# Antibody mutants against a Toprim domain-containing protein

Our target was a Toprim domain-containing protein from Archaea.

Target sequence: MAKRLKFRSRLFEDLSNIVDKLSAESLNGVPIIVEGKRDEEGLRRAGVKGEIIQVKSIRGLRRLFEKRDVKRVILLPDLDSEGERLTKILIQSLEGVVGEIDLSYRKRLMEFKRYGLIEMESLDKLLNRLRPVRR

Starting antibody Fv: VH: QVQLVQSGAEVKKPGASVKVSCKASGYTFTSYWMHWVRQAPGQGLEWMGYIKPAVGKANYHQNFKDRVTMTRDTSISTAYMELSRLRSDDTAVYYCARYLLVRDSDNISFPWGQGTTVTVSS VL: DIVMSQSPSSLSASVGDRVTITCKSSQSLSLGKYGVSYLAWYQQKPGKSPKLLIYWASSRASGVPDRFSGSGSGTDFTLTISSLQPEDFATYYCQQTLKDYTFGQGTKLEIK

Predicted structure:
Amino acid sequence: MAKRLKFRSRLFEDLSNIVDKLSAESLNGVPIIVEGKRDEEGLRRAGVKGEIIQVKSIRGLRRLFEKRDVKRVILLPDLDSEGERLTKILIQSLEGVVGEIDLSYRKRLMEFKRYGLIEMESLDKLLNRLRPVRR
Amino acid sequence: QVQLVQSGAEVKKPGASVKVSCKASGYTFTSYWMHWVRQAPGQGLEWMGYIKPAVGKANYHQNFKDRVTMTRDTSISTAYMELSRLRSDDTAVYYCARYLLVRDSDNISFPWGQGTTVTVSS
Amino acid sequence: DIVMSQSPSSLSASVGDRVTITCKSSQSLSLGKYGVSYLAWYQQKPGKSPKLLIYWASSRASGVPDRFSGSGSGTDFTLTISSLQPEDFATYYCQQTLKDYTFGQGTKLEIK
Repeated sequence: MAKRLKFRSRLFEDLSNIVDKLSAESLNGVPIIVEGKRDEEGLRRAGVKGEIIQVKSIRGLRRLFEKRDVKRVILLPDLDSEGERLTKILIQSLEGVVGEIDLSYRKRLMEFKRYGLIEMESLDKLLNRLRPVRR
Repeated sequence: QVQLVQSGAEVKKPGASVKVSCKASGYTFTSYWMHWVRQAPGQGLEWMGYIKPAVGKANYHQNFKDRVTMTRDTSISTAYMELSRLRSDDTAVYYCARYLLVRDSDNISFPWGQGTTVTVSS
Repeated sequence: DIVMSQSPSSLSASVGDRVTITCKSSQSLSLGKYGVSYLAWYQQKPGKSPKLLIYWASSRASGVPDRFSGSGSGTDFTLTISSLQPEDFATYYCQQTLKDYTFGQGTKLEIK
């Protein structure tokens, strides 16, 4: 009982810290790249405040980042096989245009797959499920 | 296997220009930014700017922006740095350096060229 | 411009010593309280090109021995060599990689 509550509290803290770091990065000019509108909405509900950009076309995104002289991006496609394919495509397309491509947040979120996190649109639901019960 | 080979030493008079080349091999030239850094004798490293070879866009440090031009020729995988209106305090070794950081990649390195000595004397 | 200040300017040490070199920035190099610190460390031997040791304040580059470690955040950073080897006598530079990629003035590490 107490051991399970401590474990869930630690998971909540870890996931909350990832969200806080994502929000800090994007507020400081590092765009977060997601698959679609629902993924952006999920990150917003989870507390991410800064810039999130949906992939509408690979060429369009490349042109946007070149035009804006974007130095750094964070890639957050969904944590499934389609997301892995999109991640590889994004790396190949954005190499040479941006100076830094950050996969570390996606890698850390992969540790939460076994707790049901597959799509970024569901991030807020997992966070709420892990939240300590108030008394 | 990654190599950045720079052009040879140059001696110039004040008021002239110098163009240093940096030929890349062993990797996809357009996938990486190329930085230029110089070092005066007995002094530290001074960042000058970078070029994005994929698109040809360059960004310069404020101290050089009115005298430096960075270009590339993708057909021969070569970057160039040209510094105009040379002064005696432009005497330095000029380096090119490859840049790209993909976080959580196993192979993070920033290869540097061997350096090009430019001497400006009257 | 972000100004980078290193100390000491030079340092004498013996093989086997633990050495620390500090770097201060005029602005925070960290993005938020949990964010990455955009600071790199380089080693340069006389007549040679610089070699990357550390990126993001604490991550070792490929092939760099684990006796080299970086620490710090915000404006204050440290490079540590835990057991100095003969090949470690060189000049060391910090570099901020947040904006204009400016370098510190260098720290020359000499044999005692």

Every structure and effect here was computed, and none was confirmed by experiment.

## 1. L:Trp56Arg

We began with L:Trp56Arg, which underperformed in silico. (H: and L: mark the antibody's heavy and light chains, each numbered sequentially; unprefixed residues are the target's.)

The tryptophan had rested against Glu100 and hydrogen-bonded to it. Arginine formed salt bridges with Glu100 and Asp102, but the backbone hydrogen bonds from H:Leu101 and H:Arg103 to Ile101 disappeared. Matching charges apparently could not repay that loss. The starting design remained our template, the best design so far.

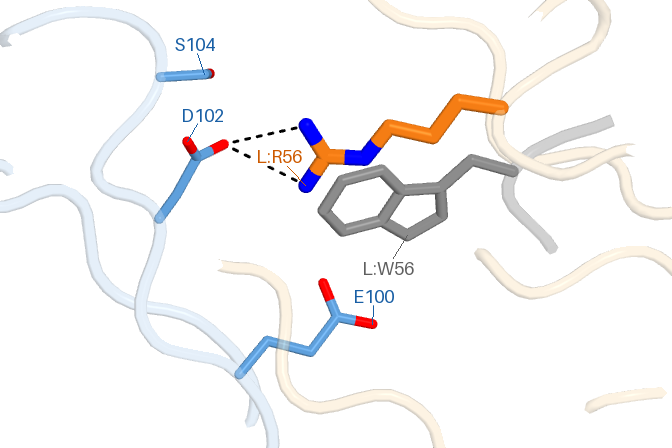
L:Trp56Arg, with the old side chain gray, the new one orange, and target Glu100, Asp102 and Ser104 blue. Here and below, any dashes link polar atoms that lie close in one sampled model; the text goes by what most predictions agree on, which may be fewer bonds.

## 2. L:Tyr38Trp

For L:Tyr38Trp, the predicted effect was strongly negative. This CDR-L1 tyrosine had hydrogen-bonded to Glu25 and leaned on Arg72. The mutant could not be placed reliably on the target, so we could only infer that the missing hydroxyl or the bulkier ring was responsible.

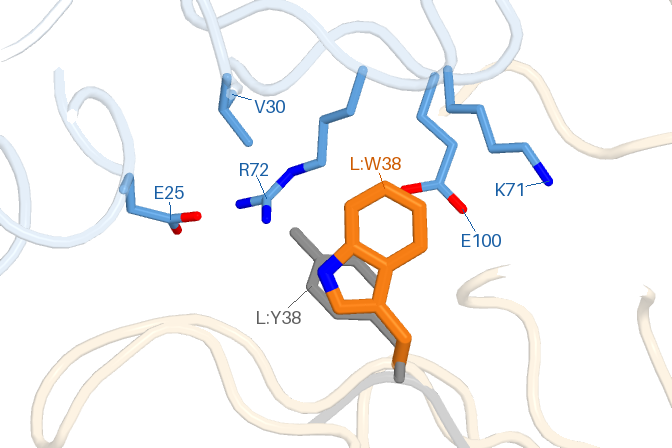
L:Tyr38Trp near target Glu25, Val30 and Arg72.

## 3. L:Tyr38Arg

At the same position, L:Tyr38Arg was computed to be highly unfavorable and gave no trustworthy complex. Arginine might have paired with Glu25, but it would also have brought positive charge near Arg72. Together, these mutants suggested a site suited to tyrosine's ring and hydroxyl, and the template kept it.

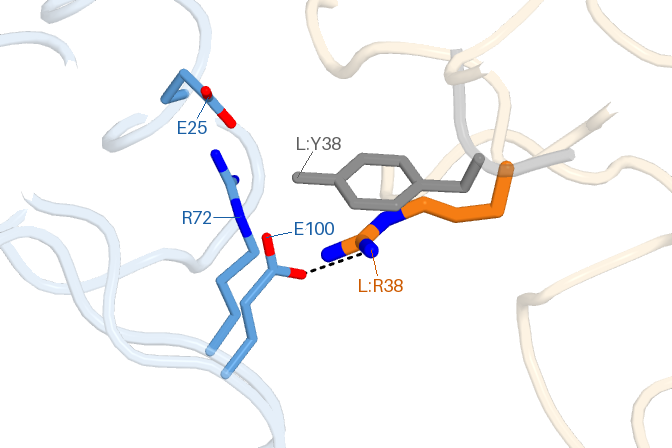
L:Tyr38Arg with target Glu25, Arg72 and Glu100.

## 4. L:Leu31Tyr

With L:Leu31Tyr, predicted affinity was higher. Leucine in this CDR-L1 position had touched only the loop residue Asn28. Tyrosine kept that contact and reached Ala24 and Glu25 on the adjoining helix, so broader packing was the likely benefit. This mutant became the template.

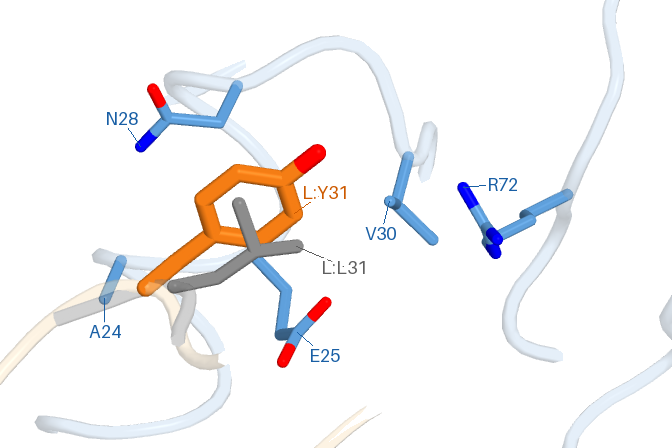
L:Leu31Tyr beside target Ala24, Glu25 and Asn28.

## 5. H:Leu101His

Over in CDR-H3, H:Leu101His was expected to hurt. Leucine had lain against Glu100 while its backbone paired with Gly99 and Ile101. Histidine kept the Ile101 bond but traded the rest for packing and a hydrogen bond with Glu95. Meanwhile, H:Tyr99 lost Gly99 and Glu100, and H:Lys52 lost Val97. New contacts farther along CDR-H3 seemingly failed to compensate, and leucine stayed.

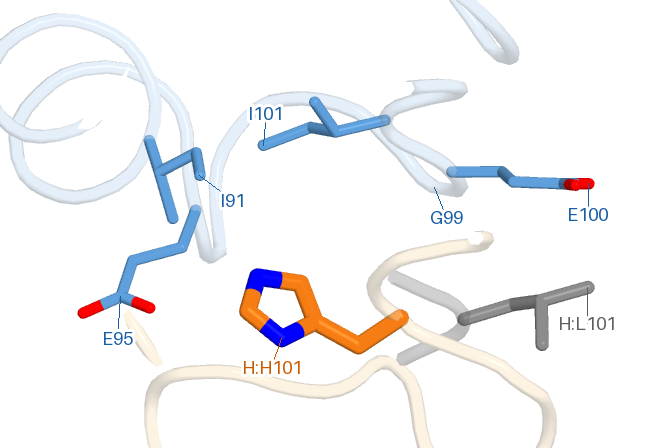
H:Leu101His among target Glu95, Gly99, Glu100 and Ile101.

## 6. H:Lys57His and H:Tyr99Lys

Combining H:Lys57His with H:Tyr99Lys made predicted affinity much lower. In the template, H:Lys57 touched Asp69, while H:Tyr99 covered Gly99 and hydrogen-bonded to Glu100. A flexible lysine may have been a poor substitute for that flat ring, but without a dependable structure or separate mutants, we could not assign blame. Neither mutation was kept.

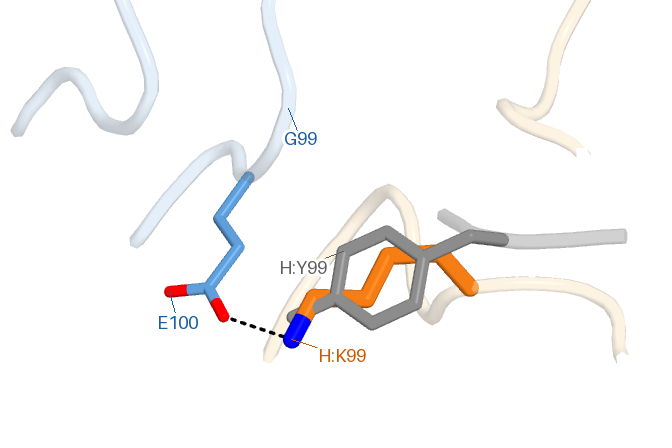
H:Tyr99Lys beside target Gly99 and Glu100.

## 7. H:Trp33Tyr

H:Trp33Tyr underperformed severely in silico and was dropped. This CDR-H1 tryptophan had spread across Lys71, Gly96, Val98 and Gly99, whereas the mutant found no convincing placement. Glycines leave the backbone exposed to a broad ring, and tyrosine was perhaps too small to cover that patch.

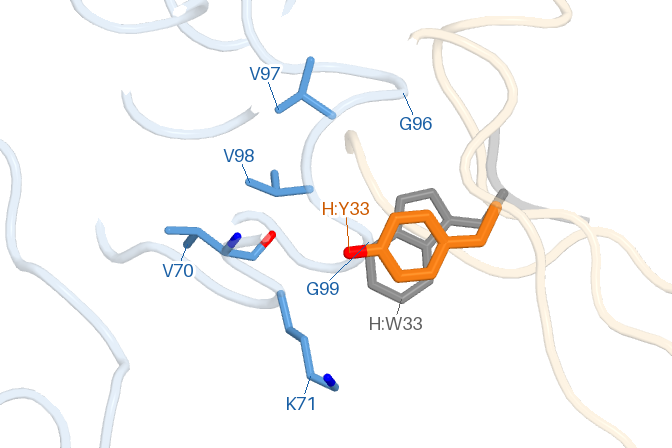
H:Trp33Tyr laid onto the template's pose, near target Lys71, Gly96, Val98 and Gly99.

## 8. H:Tyr50Gln and H:Val55His

The CDR-H2 pair H:Tyr50Gln and H:Val55His was computed to be very unfavorable. The tyrosine had only grazed Lys71, and the valine had sat against Glu66. Those modest contacts did not explain so large a drop, and the mutant's orientation was too uncertain to interpret. The template stood.

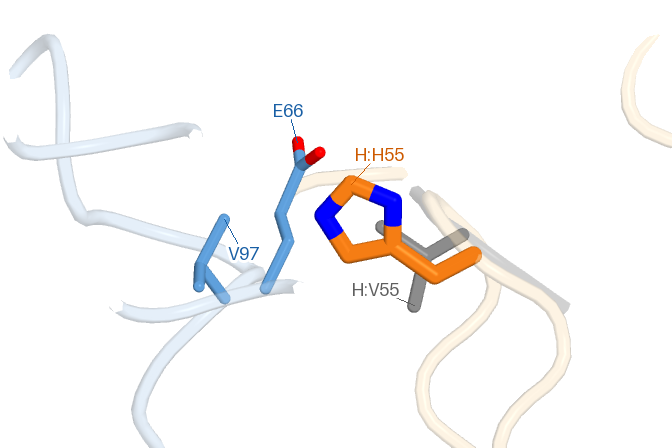
H:Val55His laid onto the template's pose, with target Glu66 and Val97.

## 9. L:Tyr34Asn

Back in CDR-L1, the predicted effect of L:Tyr34Asn was positive. Tyrosine had rested on the helix residue Lys21. Asparagine preserved that contact and added a hydrogen bond through its own backbone, while L:Tyr38 gained packing against Glu25. The smaller residue may have let the loop settle against the helix. We carried it forward.

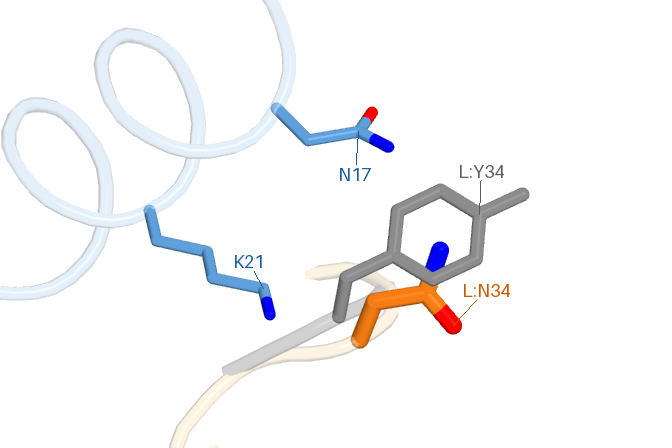
L:Tyr34Asn near target Asn17 and Lys21.

## 10. H:Tyr50Phe, H:Tyr99Lys, H:Val102Gln and L:Tyr101Leu

Together, H:Tyr50Phe, H:Tyr99Lys, H:Val102Gln and L:Tyr101Leu were expected to hurt greatly. No credible complex emerged, and none was retained. H:Tyr50 and L:Tyr101 had merely brushed Lys71 and Arg72, respectively. H:Tyr99 had engaged Gly99 and Glu100, and H:Val102 had nestled against Ile101 and Leu103.

Polar glutamine plausibly suited that hydrophobic patch poorly. H:Tyr99Lys was also suspect, having appeared in mutant 6, though it was never tested alone.

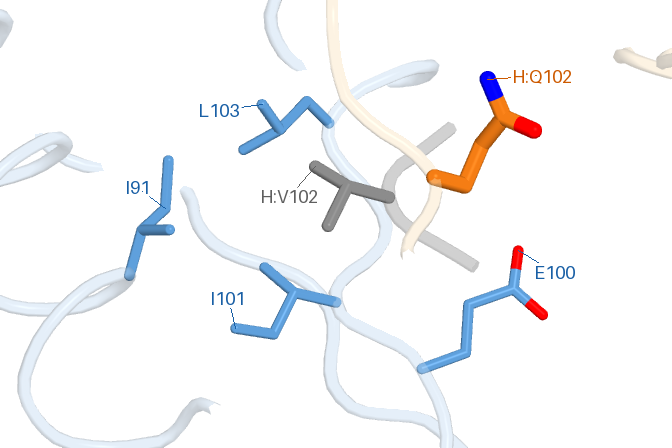
H:Val102Gln with target Ile91, Ile101 and Leu103.

## 11. H:Lys52Arg and H:Val102Ile

The mutant carrying H:Lys52Arg and H:Val102Ile outperformed the template in silico and replaced it. Arginine gave up lysine's salt bridge to Asp69, kept the hydrogen bond to the Val97 backbone, and reached the backbones of Phe65 and Glu66. Isoleucine met Ile101 and Leu103 as valine had, perhaps filling the space better. Elsewhere, H:Arg103 gained a salt bridge with Asp102, and H:Tyr99 slipped off Gly99. Either mutation could have supplied the benefit.

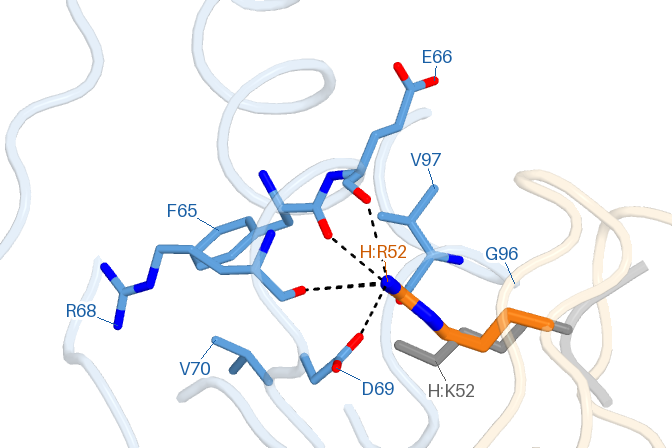
H:Lys52Arg among target Phe65, Glu66, Asp69 and Val97.

## 12. H:Arg52Lys, H:Asp104Gly, H:Phe110Ile and L:Thr97His

The combination of H:Arg52Lys, H:Asp104Gly, H:Phe110Ile and L:Thr97His was computed to be favorable and became the template. Returning to lysine exchanged the Phe65 and Glu66 bonds for the Asp69 salt bridge. H:Gly104 replaced aspartate's packing against Ser104 and Lys107 with a backbone hydrogen bond to Lys107. Neither residue at H:110 touched the target consistently.

In CDR-L3, histidine kept threonine's backbone bond to Arg72 and added packing and a hydrogen bond with Glu100, which lost its bond to L:Trp56. H:Trp33 also picked up Val97. Glycine's flexibility and histidine's reach were plausible contributors, but neither was isolated.

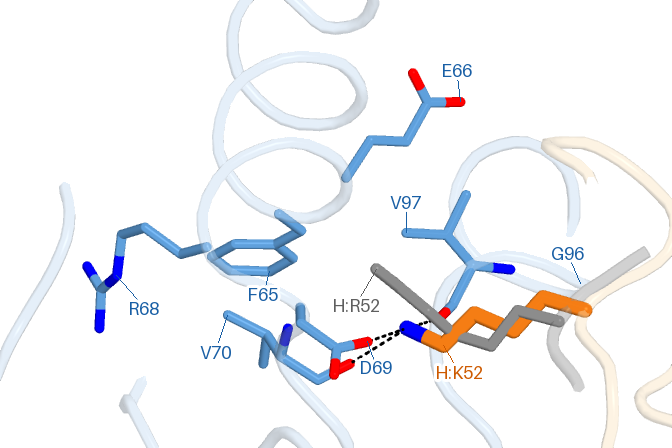
H:Arg52Lys with target Phe65, Glu66, Asp69 and Val97.

## 13. H:Ser31Asn and L:Trp56Tyr

H:Ser31Asn with L:Trp56Tyr left predicted affinity essentially unchanged, so the template stayed. Asparagine retained serine's contacts with Glu95 and Gly96 and added a hydrogen bond to Glu95. Tyrosine hydrogen-bonded to Glu100 where tryptophan had packed, while H:Tyr99 and L:His97 also lost their packing there. The gains and losses may have cancelled.

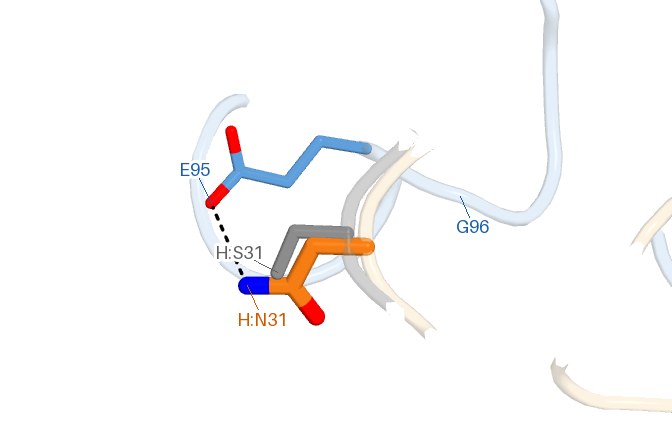
H:Ser31Asn beside target Glu95 and Gly96.

## 14. H:Lys52Met

The predicted effect of H:Lys52Met was roughly neutral, and lysine was retained. Methionine surrendered the Asp69 salt bridge and the hydrogen bond to Val97, resting against that valine instead. Hydrophobic contact apparently served about as well, perhaps because water competes with surface salt bridges.

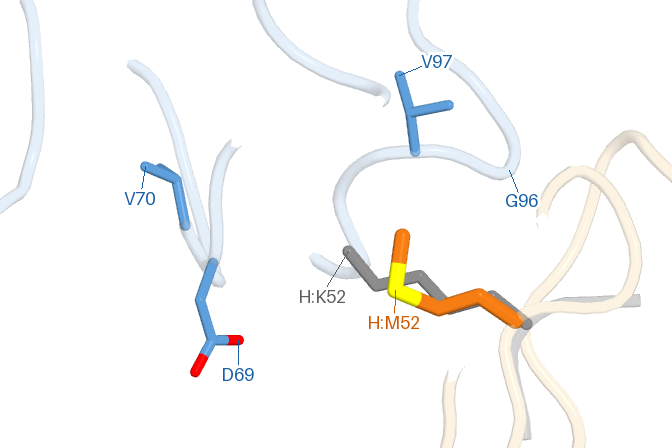
H:Lys52Met near target Asp69 and Val97.

## What the target wanted

Mutant 12 was the best overall, with predicted affinity far higher than the start's. It carried H:Val102Ile, H:Asp104Gly, H:Phe110Ile, L:Leu31Tyr, L:Tyr34Asn and L:Thr97His.

Its sequence: VH: QVQLVQSGAEVKKPGASVKVSCKASGYTFTSYWMHWVRQAPGQGLEWMGYIKPAVGKANYHQNFKDRVTMTRDTSISTAYMELSRLRSDDTAVYYCARYLLIRGSDNISIPWGQGTTVTVSS VL: DIVMSQSPSSLSASVGDRVTITCKSSQSLSYGKNGVSYLAWYQQKPGKSPKLLIYWASSRASGVPDRFSGSGSGTDFTLTISSLQPEDFATYYCQQHLKDYTFGQGTKLEIK

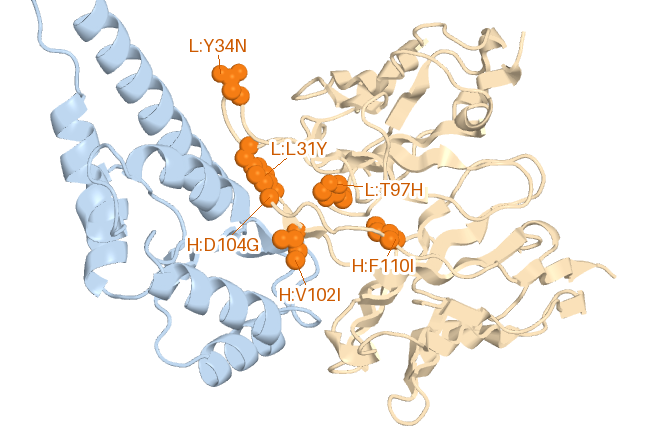
The whole final complex, with the target pale blue, the binder pale orange, and side chains differing from the start as orange spheres.

So what did the predictions favor? At the center, they favored a CDR-H3 backbone paired with the target from Gly99 to Ser104, with leucine at H:101. The best designs also had tyrosine at H:99, a branched hydrophobic residue at H:102, and H:Arg103 facing Asp102. Around that core, the predictions preferred tryptophan at H:33, tyrosines at L:31 and L:38, and asparagine over tyrosine at L:34. H:Gly104, H:Ile110 and L:His97 were supported only as a group, while H:52 tolerated losing its charge.

They argued against shrinking H:Trp33, replacing L:Tyr38, or introducing histidine at H:101, arginine at L:56 and, less certainly, lysine at H:99. In these models, a new polar contact was a poor bargain when it cost part of the existing backbone pairing.